The target was the HPr family phosphocarrier protein from Niallia circulans.

Target sequence: MSIYSSSRDKEERTRLIFKEFRINKSTGFARAAVELVRVSCKFNSVISLGYHGKTVNLNSHDSPDTILKVMILEIESESPFLISVHGMDEQNALNDITFRLRKFS

Starting antibody Fv, numbered sequentially along each chain: VH: QVQLQETGGGLVQPGASMKLSCKASGFKINWYITYWVRQRPGQGLEWVAWINSMFNVIDYNDKVKGRATITRDTSSNTAYLQMSSLTSEDTAVYYCARGVSPMDYWGQGTTVTVSS VL: DIVLTQTPLTLPVSPGQRATISCRASQSVNDGYDDYLQWYQQKPGQPPKLLVYWASKLESGVPARFSGSGSGTDFTLTIHPVEPEDFATYFCQQNYTNQITFGGGTKLEIK

Predicted starting complex, target first:
């Protein structure tokens, strides 16, 4: 067995792998959910939405089913939810999601 | 009503271990991130650990990695902080807090005193 | 780790006046959209209380005399007018990274 030096300091660990979002319900949460699912499917990273102890994988193969799962969460207006992103394109994904969702806040 | 109550503090000897509890009421702990933050006597705030129960993600202050463990029990709505190999540097008031990003509610704290 | 430097360490003011507390980060806490900087108030024997999140957003129930401003690395908490109940210690905090850090604190004292 060889002794290896290990790096314990990963740069993604010094940044959030998730970000908080809030949607103003009067601007149309269903439209925000559709946009969120569609933009998530552009990326290879695993993208998940978390709300009140439940999670939904946003970039699975079945977009209509995914949109329904997001709507069933019944996220309340101005109630925070989290988006988690992990993968090689994770920062681009988080940036694009953040850009797309700001028009619904 | 949202409340957090820390217990498990007290006097401990150097080299011992401790286990602190954070009982939540008025919300479910798996809806939020749970934080542990400590404050040494007369000093500022120092983050210790957090657990994101939604994504099962945990992180620790580098100063306590290897001797700290944060856990939760959703059935009792309680989070825990265990620490081993305690020294006088660990003497502090330990707060638990919740939030999604900011720590919007804090408990009253529990005092841990490490003395020989 | 991101170091937060607060100035002044102690700020004497009279009730009715303006208090201005600075927090400087060793690197930007802005992700291109939001600043991950919070302000807390702490009175002796009490836990911290959230005042401001994301640099400038006032937490629900916090009086309008509190305001936060700044972006990137330079942030300010302003209290105007200062009320007797505002004499306390104030901390900034960042969560731009997973290694959460606090400023050293600013003690607001009666002049």
């Amino acid at each position: 067995m060889s002794i290896y030096s290990s790096s314990r300091d990963k740069e993604e660990r010094t940044r959030l792998i998730f970000k908080e979002f809030r949607i103003n319900k009067s601007t149309g949460f269903a439209r925000a959910a559709v946009e969120l699912v569609r933009v998530s499917c552009k990326f290879n990273s695993v993208i998940s939405l978390g709300y009140h102890g439940k999670t939904v994988n946003l970039n699975s193969h079945d977009s209509p089913d995914t949109i329904l799962k997001v709507m069933i969460l019944e996220i309340e207006s101005e109630s925070p939810f989290l988006i988690s992103v992990h993968g090689m394109d994770e920062q681009n994904a988080l940036n694009d999601i953040t850009f797309r969702l700001r028009k619904f806040s | 009503q949202v409340q957090l109550q820390e217990t498990g503090g007290g006097l401990v000897q150097p080299g011992a271990s401790m286990k602190l509890s954070c009982k939540a009421s008025g919300f479910k702990i798996n809806w939020y991130i749970t934080y542990w933050v400590r404050q040494r006597p007369g000093q500022g705030l120092e983050w210790v650990a957090w657990i994101n129960s939604m994504f099962n993600v945990i992180d620790y202050n580098d100063k306590v990695k290897g001797r700290a463990t944060i856990t939760r029990d959703t059935s009792s709505n309680t989070a825990y902080l265990q620490m081993s190999s305690l020294t006088s540097e660990d003497t502090a008031v330990y707060y638990c807090a919740r939030g999604v990003s900011p720590m919007d509610y804090w408990g009253q704290g529990t005092t841990v005193t490490v003395s020989s | 780790d991101i170091v937060l430097t607060q100035t002044p360490l102690t700020l004497p003011v009279s009730p009715g006046q303006r208090a201005t507390i600075s927090c400087r980060a060793s690197q930007s806490v802005n992700d291109g959209y939001d600043d991950y900087l919070q302000w807390y108030q702490q009175k002796p024997g009490q836990p911290p209380k959230l005042l401001v999140y994301w640099a400038s957003k006032l937490e629900s129930g916090v009086p309008a005399r509190f305001s936060g401003s700044g972006s990137g690395t330079d942030f300010t908490l302003t209290i105007h007018p200062v009320e007797p109940e505002d004499f306390a210690t104030y901390f900034c905090q960042q969560n731009y990274t997973n290694q959460i850090t606090f400023g050293g604190g600013t003690k607001l004292e009666i002049k």

All structures and binding effects here are computed predictions, and experiments might show something different.

Round 1 introduced heavy-chain F55Y with light-chain Y33P and Y53R, and predicted binding became much looser. F55, in CDR-H2, had rested against target L49, G50, T55, L82 and S84. Y33, in CDR-L1, had lain along target N95, T98, F99 and R102, hydrogen bonding to the N95 backbone, while framework Y53 only grazed target R22. The variant could not be placed reliably, and no single change could be blamed.

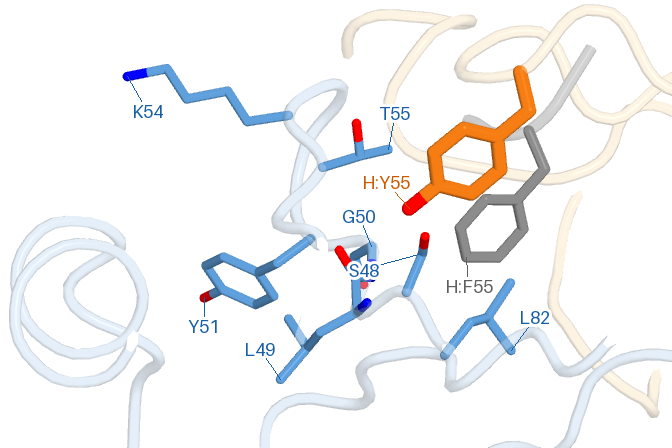
Heavy-chain F55Y laid onto the earlier pose near target L49, G50, T55 and L82, with the old side chain gray, the new one orange and target residues blue. Throughout, dashed lines are the polar contacts of just the one model drawn; the text goes by what most predictions agree on, which may be fewer bonds.

In round 2, compared with the best design so far, still the starting one, heavy-chain F55D showed a large loss of predicted affinity. No dependable pose emerged. Aspartate probably suited this strand surface poorly, since it could not cover target L49 and L82 as the ring had, and burying a charge is costly.

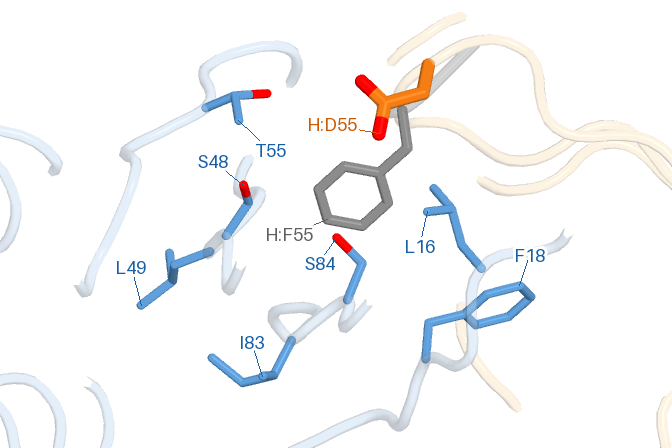
Heavy-chain F55D with target L16, F18, S48, L49, T55 and S84.

Round 3, light-chain D34E against the best design so far: predicted to be far weaker. D34, in CDR-L1, had formed salt bridges with target K19 and R102. Glutamate kept the charge, yet the binding position became uncertain, suggesting that the acid's reach mattered as well.

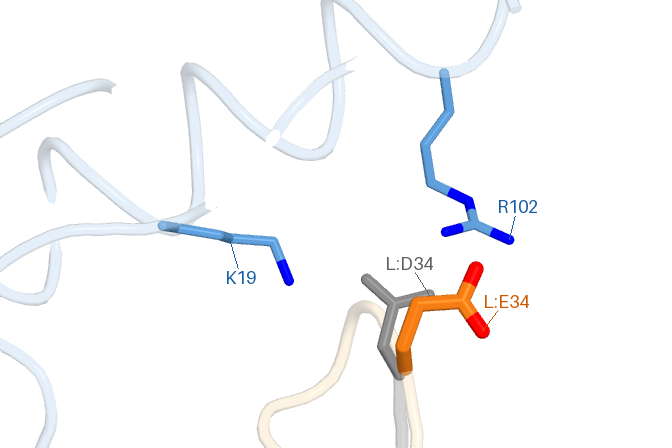
Light-chain D34E laid onto the earlier pose beside target K19 and R102.

When round 4 introduced light-chain Y53W, predicted binding tightened. Tyrosine had only brushed target R22, whereas tryptophan settled against it, plausibly because a broad indole is a good partner for arginine's flat, charged end. Heavy-chain W50 and light-chain N98 also gained contact with target I3. The change was carried forward.

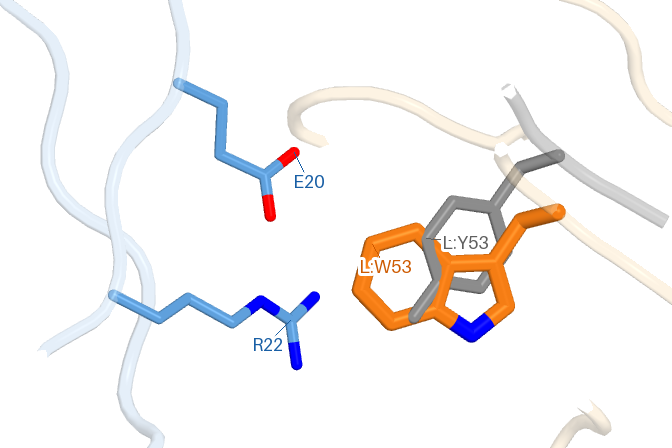
Light-chain Y53W beside target E20 and R22.

In round 5, the binder carrying heavy-chain N30D with light-chain Y36F and Q99P showed a gain in predicted affinity over the best design so far. In CDR-H1, N30's backbone hydrogen bond to target G53 gave way to D30's faint contact with H52 and G53. In CDR-L1, F36 still leaned on target M1 and S2, and lay against K19 where the tyrosine had hydrogen bonded to it. Neither Q99 nor P99, in CDR-L3, touched the target consistently. Heavy-chain W50 picked up target S5, and light-chain N98 left I3. The contacts did not clearly explain the gain or single out a cause. All three changes were kept.

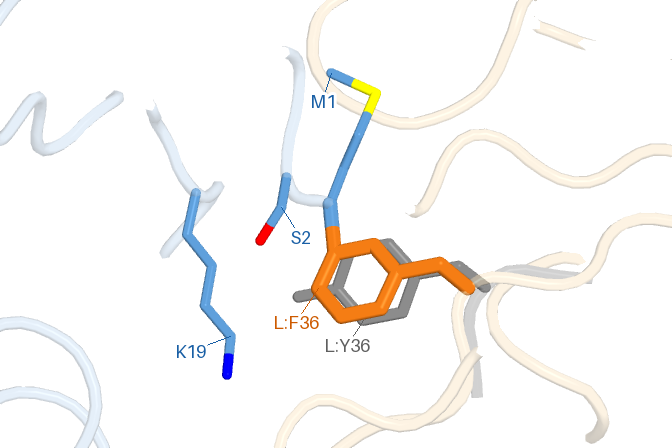
Light-chain Y36F with target M1, S2 and K19.

Round 6, heavy-chain Y35I against the best design so far: far weaker in the prediction. Y35, in CDR-H1, had only skimmed target M1 and I3, and isoleucine had no lasting contact. Heavy-chain I33 gained target F18, but heavy-chain V57 lost it, and heavy-chain V100 came away from target E20 and P80. The tyrosine may therefore have helped hold the surrounding loops in place.

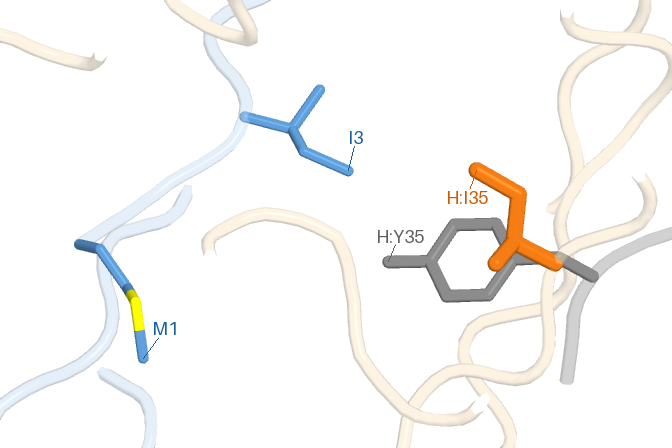
Heavy-chain Y35I near target M1 and I3.

With heavy-chain S101I introduced in round 7, modelled binding was much looser. S101, in CDR-H3, had sat against target E20, hydrogen bonding through both backbone and side chain. The variant had no reliable pose. Isoleucine is bulkier and has no hydroxyl, so it was probably a poor partner for the glutamate.

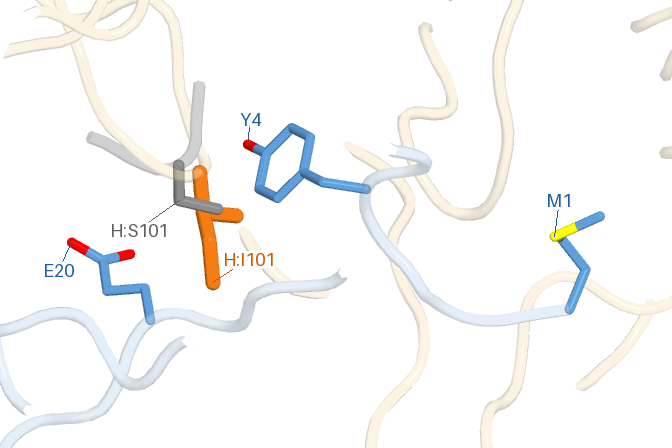
Heavy-chain S101I with target M1, Y4 and E20.

In round 8, relative to the best design so far, heavy-chain D59Q and S101I with light-chain F36Y showed a large drop in predicted affinity. Q59, in CDR-H2, lost D59's light contact with target Y4, S5, S6 and R13. I101 lay against target E20 without either hydrogen bond. Y36 only grazed target F18 and K19, giving up F36's hold on M1 and S2. A hydrogen bond from heavy-chain W31 to target H52 and a salt bridge from light-chain D34 to target R102 returned, but did not compensate. S101I had been harmful alone, so the other changes could not be judged.

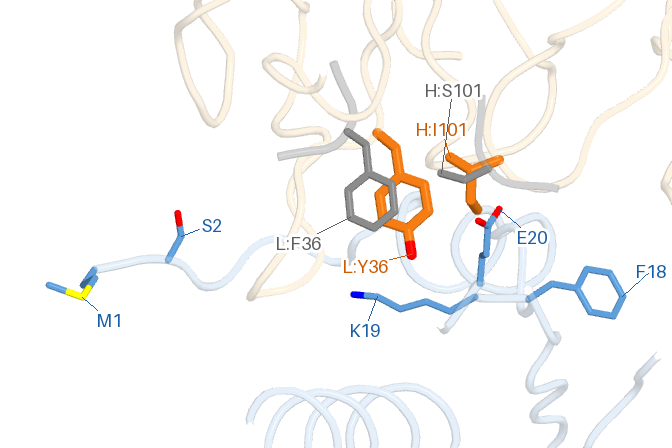
Heavy-chain S101I and light-chain F36Y with target M1, S2, F18, K19 and E20.

Round 9, light-chain W54E against the best design so far: computed to be far weaker. W54, in CDR-L2, had covered target M1, K19 and E20, while glutamate made no stable contact. The binder shifted, and light-chain F36 lost target M1 and light-chain N98 its hydrogen bond to the target Y4 backbone. The indole likely supplied a broad surface for those long side chains, and an acid may also have been repelled by E20.

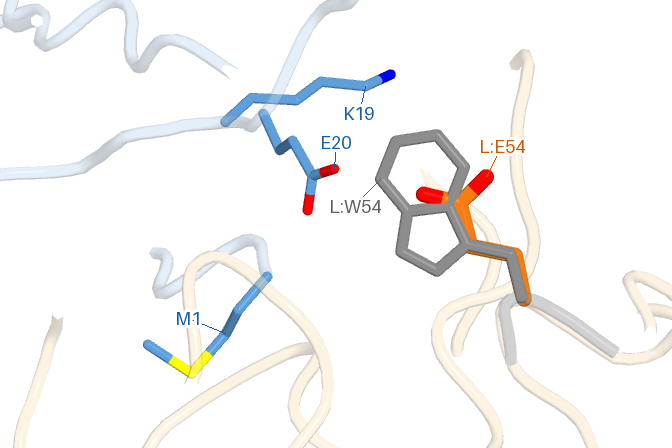
Light-chain W54E beside target M1, K19 and E20.

Round 10 introduced light-chain Y96S, and predicted binding loosened greatly. Y96, in CDR-L3, had just reached target S2 and Y4, and serine only brushed I3. The binder moved, with heavy-chain W50 losing target I3 and S5 and heavy-chain V57 losing target F18. So short a side chain may have been unable to steady the binder against the target's N-terminal strand.

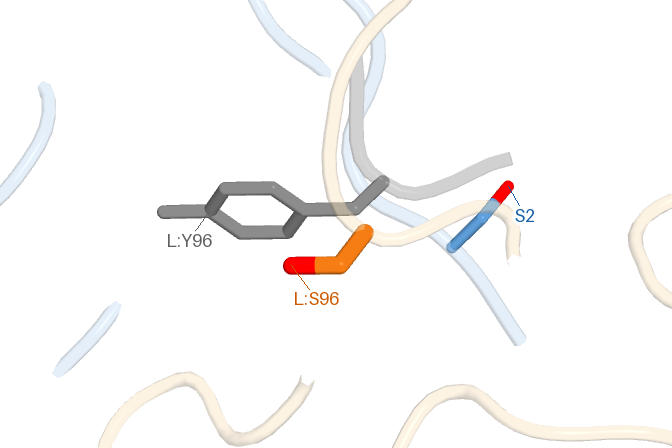
Light-chain Y96S near target S2.

In round 11, the binder with heavy-chain D59S and light-chain F36T and Y96F showed a large loss of predicted affinity compared with the best design so far. S59 lost the aspartate's marginal contacts, and T36 no longer reached target M1, S2 or K19. F96 did settle on target Y4, but the pose moved and light-chain N98 lost its bond to that residue's backbone. Removing the ring at light-chain 36 was a plausible cause, though it was not tested alone.

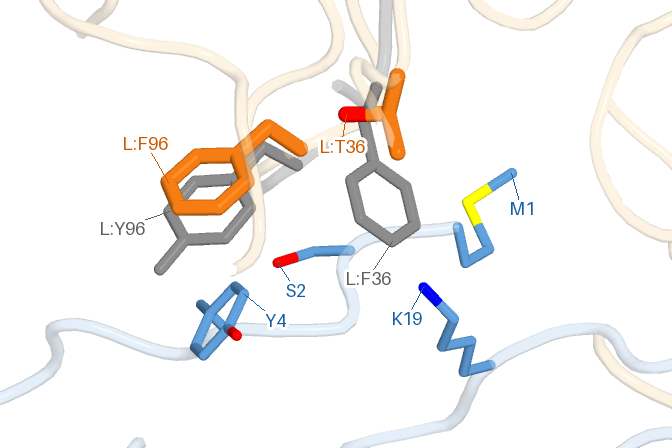
Light-chain F36T and Y96F with target M1, S2, Y4 and K19.

Round 12, heavy-chain P102V against the best design so far: predicted to be stronger. Both residues, in CDR-H3, made only glancing contact with target E20, so the benefit was probably indirect, perhaps from freeing the loop of proline's constraint. Heavy-chain W31 regained its hydrogen bond to the target H52 backbone, heavy-chain F55 reached target S48, and light-chain N95 met target I3. Heavy-chain S101 sat less snugly on E20 but kept its hydrogen bonds. The change was carried forward.

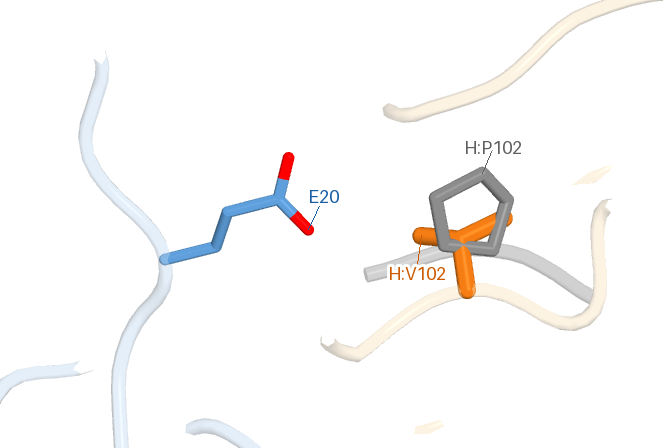
Heavy-chain P102V beside target E20.

When round 13 introduced light-chain Y96Q, predicted binding held about steady. Y96 had by then come to rest on target M1. Glutamine touched M1 and I3 only lightly, and light-chain F36 lost target S2. Set beside the serine result, from an earlier design, this suggested that the position needed some length but not necessarily a ring. Y96 stayed.

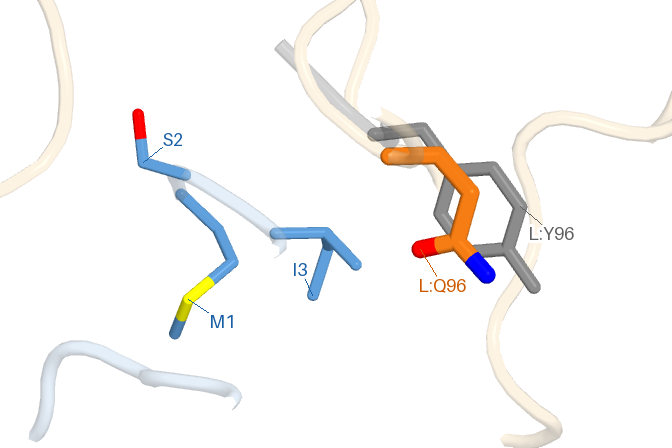
Light-chain Y96Q with target M1, S2 and I3.

In round 14, measured against the best design so far, heavy-chain W31F showed a large loss of predicted affinity. W31, in CDR-H1, had both rested on target H52 and hydrogen bonded to its backbone. Phenylalanine lay against H52 and G53, and heavy-chain F55 gained target L16, but the hydrogen bond disappeared. The indole's NH, and perhaps its size, seemed to matter in this loop.

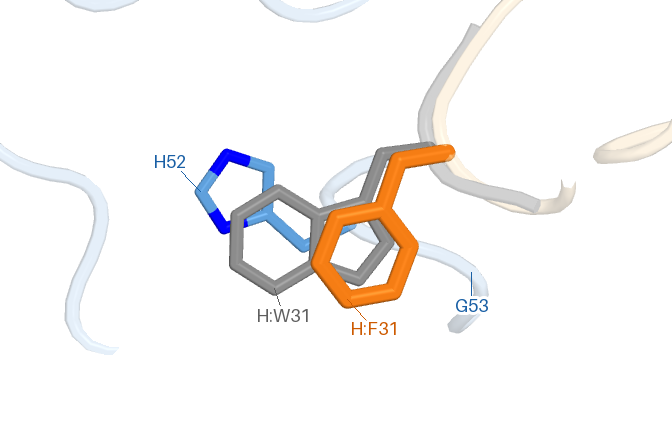
Heavy-chain W31F beside target H52 and G53.

Round 15, light-chain Y33W against the best design so far: roughly equivalent in the prediction. Tyrosine had lain on target N95, T98, F99 and R102. Tryptophan covered the same stretch of helix and hydrogen bonded to N95, while heavy-chain D59 gained target S6. The site apparently accepted either ring, and Y33 stayed.

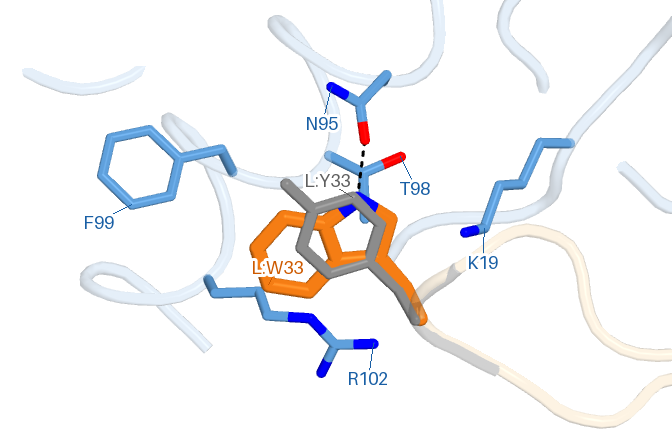
Light-chain Y33W with target K19, N95, T98, F99 and R102.

The best design overall came from round 12 and carried heavy-chain N30D and P102V with light-chain Y36F, Y53W and Q99P. It was predicted to bind far better than the start, with a confidently modelled interface.

Final sequence: VH: QVQLQETGGGLVQPGASMKLSCKASGFKIDWYITYWVRQRPGQGLEWVAWINSMFNVIDYNDKVKGRATITRDTSSNTAYLQMSSLTSEDTAVYYCARGVSVMDYWGQGTTVTVSS VL: DIVLTQTPLTLPVSPGQRATISCRASQSVNDGYDDFLQWYQQKPGQPPKLLVWWASKLESGVPARFSGSGSGTDFTLTIHPVEPEDFATYFCQQNYTNPITFGGGTKLEIK

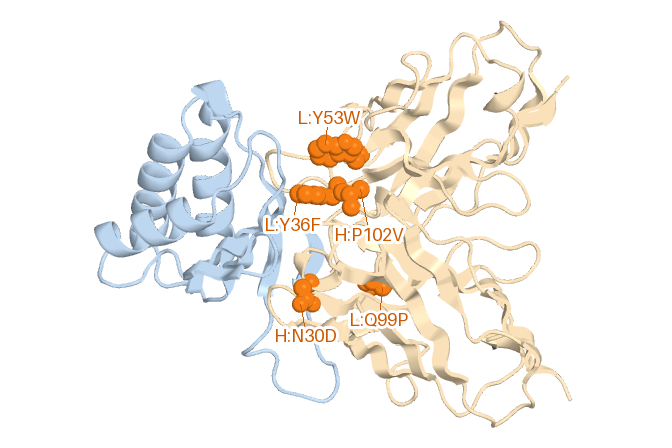
The whole final complex, with the target pale blue, the binder pale orange and side chains that differ from the start as orange spheres.

For this target, the predictions favored broad nonpolar cover of the strands. Heavy-chain F55, flanked by M54, V57 and V100, covered the surface around target F18, L49 and L82, while heavy-chain Y35 and W50 met target I3. Aromatic rings also suited the target's long side chains, with light-chain W53 on R22, W54 on K19 and E20, F36 on M1 and K19, and tyrosine or tryptophan at light-chain 33 on the helix bearing F99 and R102.

The favored polar partners were specific: aspartates at light-chain 31 and 34 for target K19, a small hydrogen-bonding serine at heavy-chain 101 for target E20, and tryptophan at heavy-chain 31 for the target H52 backbone. Valine was preferred to proline at heavy-chain 102, and light-chain 96 took tyrosine or glutamine.

The predictions argued against acids at heavy-chain 55 or light-chain 54, a longer acid at light-chain 34, a bulky nonpolar residue at heavy-chain 101, and phenylalanine at heavy-chain 31. They also disfavored cutting heavy-chain Y35 down to isoleucine or light-chain Y96 to serine, even where those tyrosines seemed hardly to touch the target.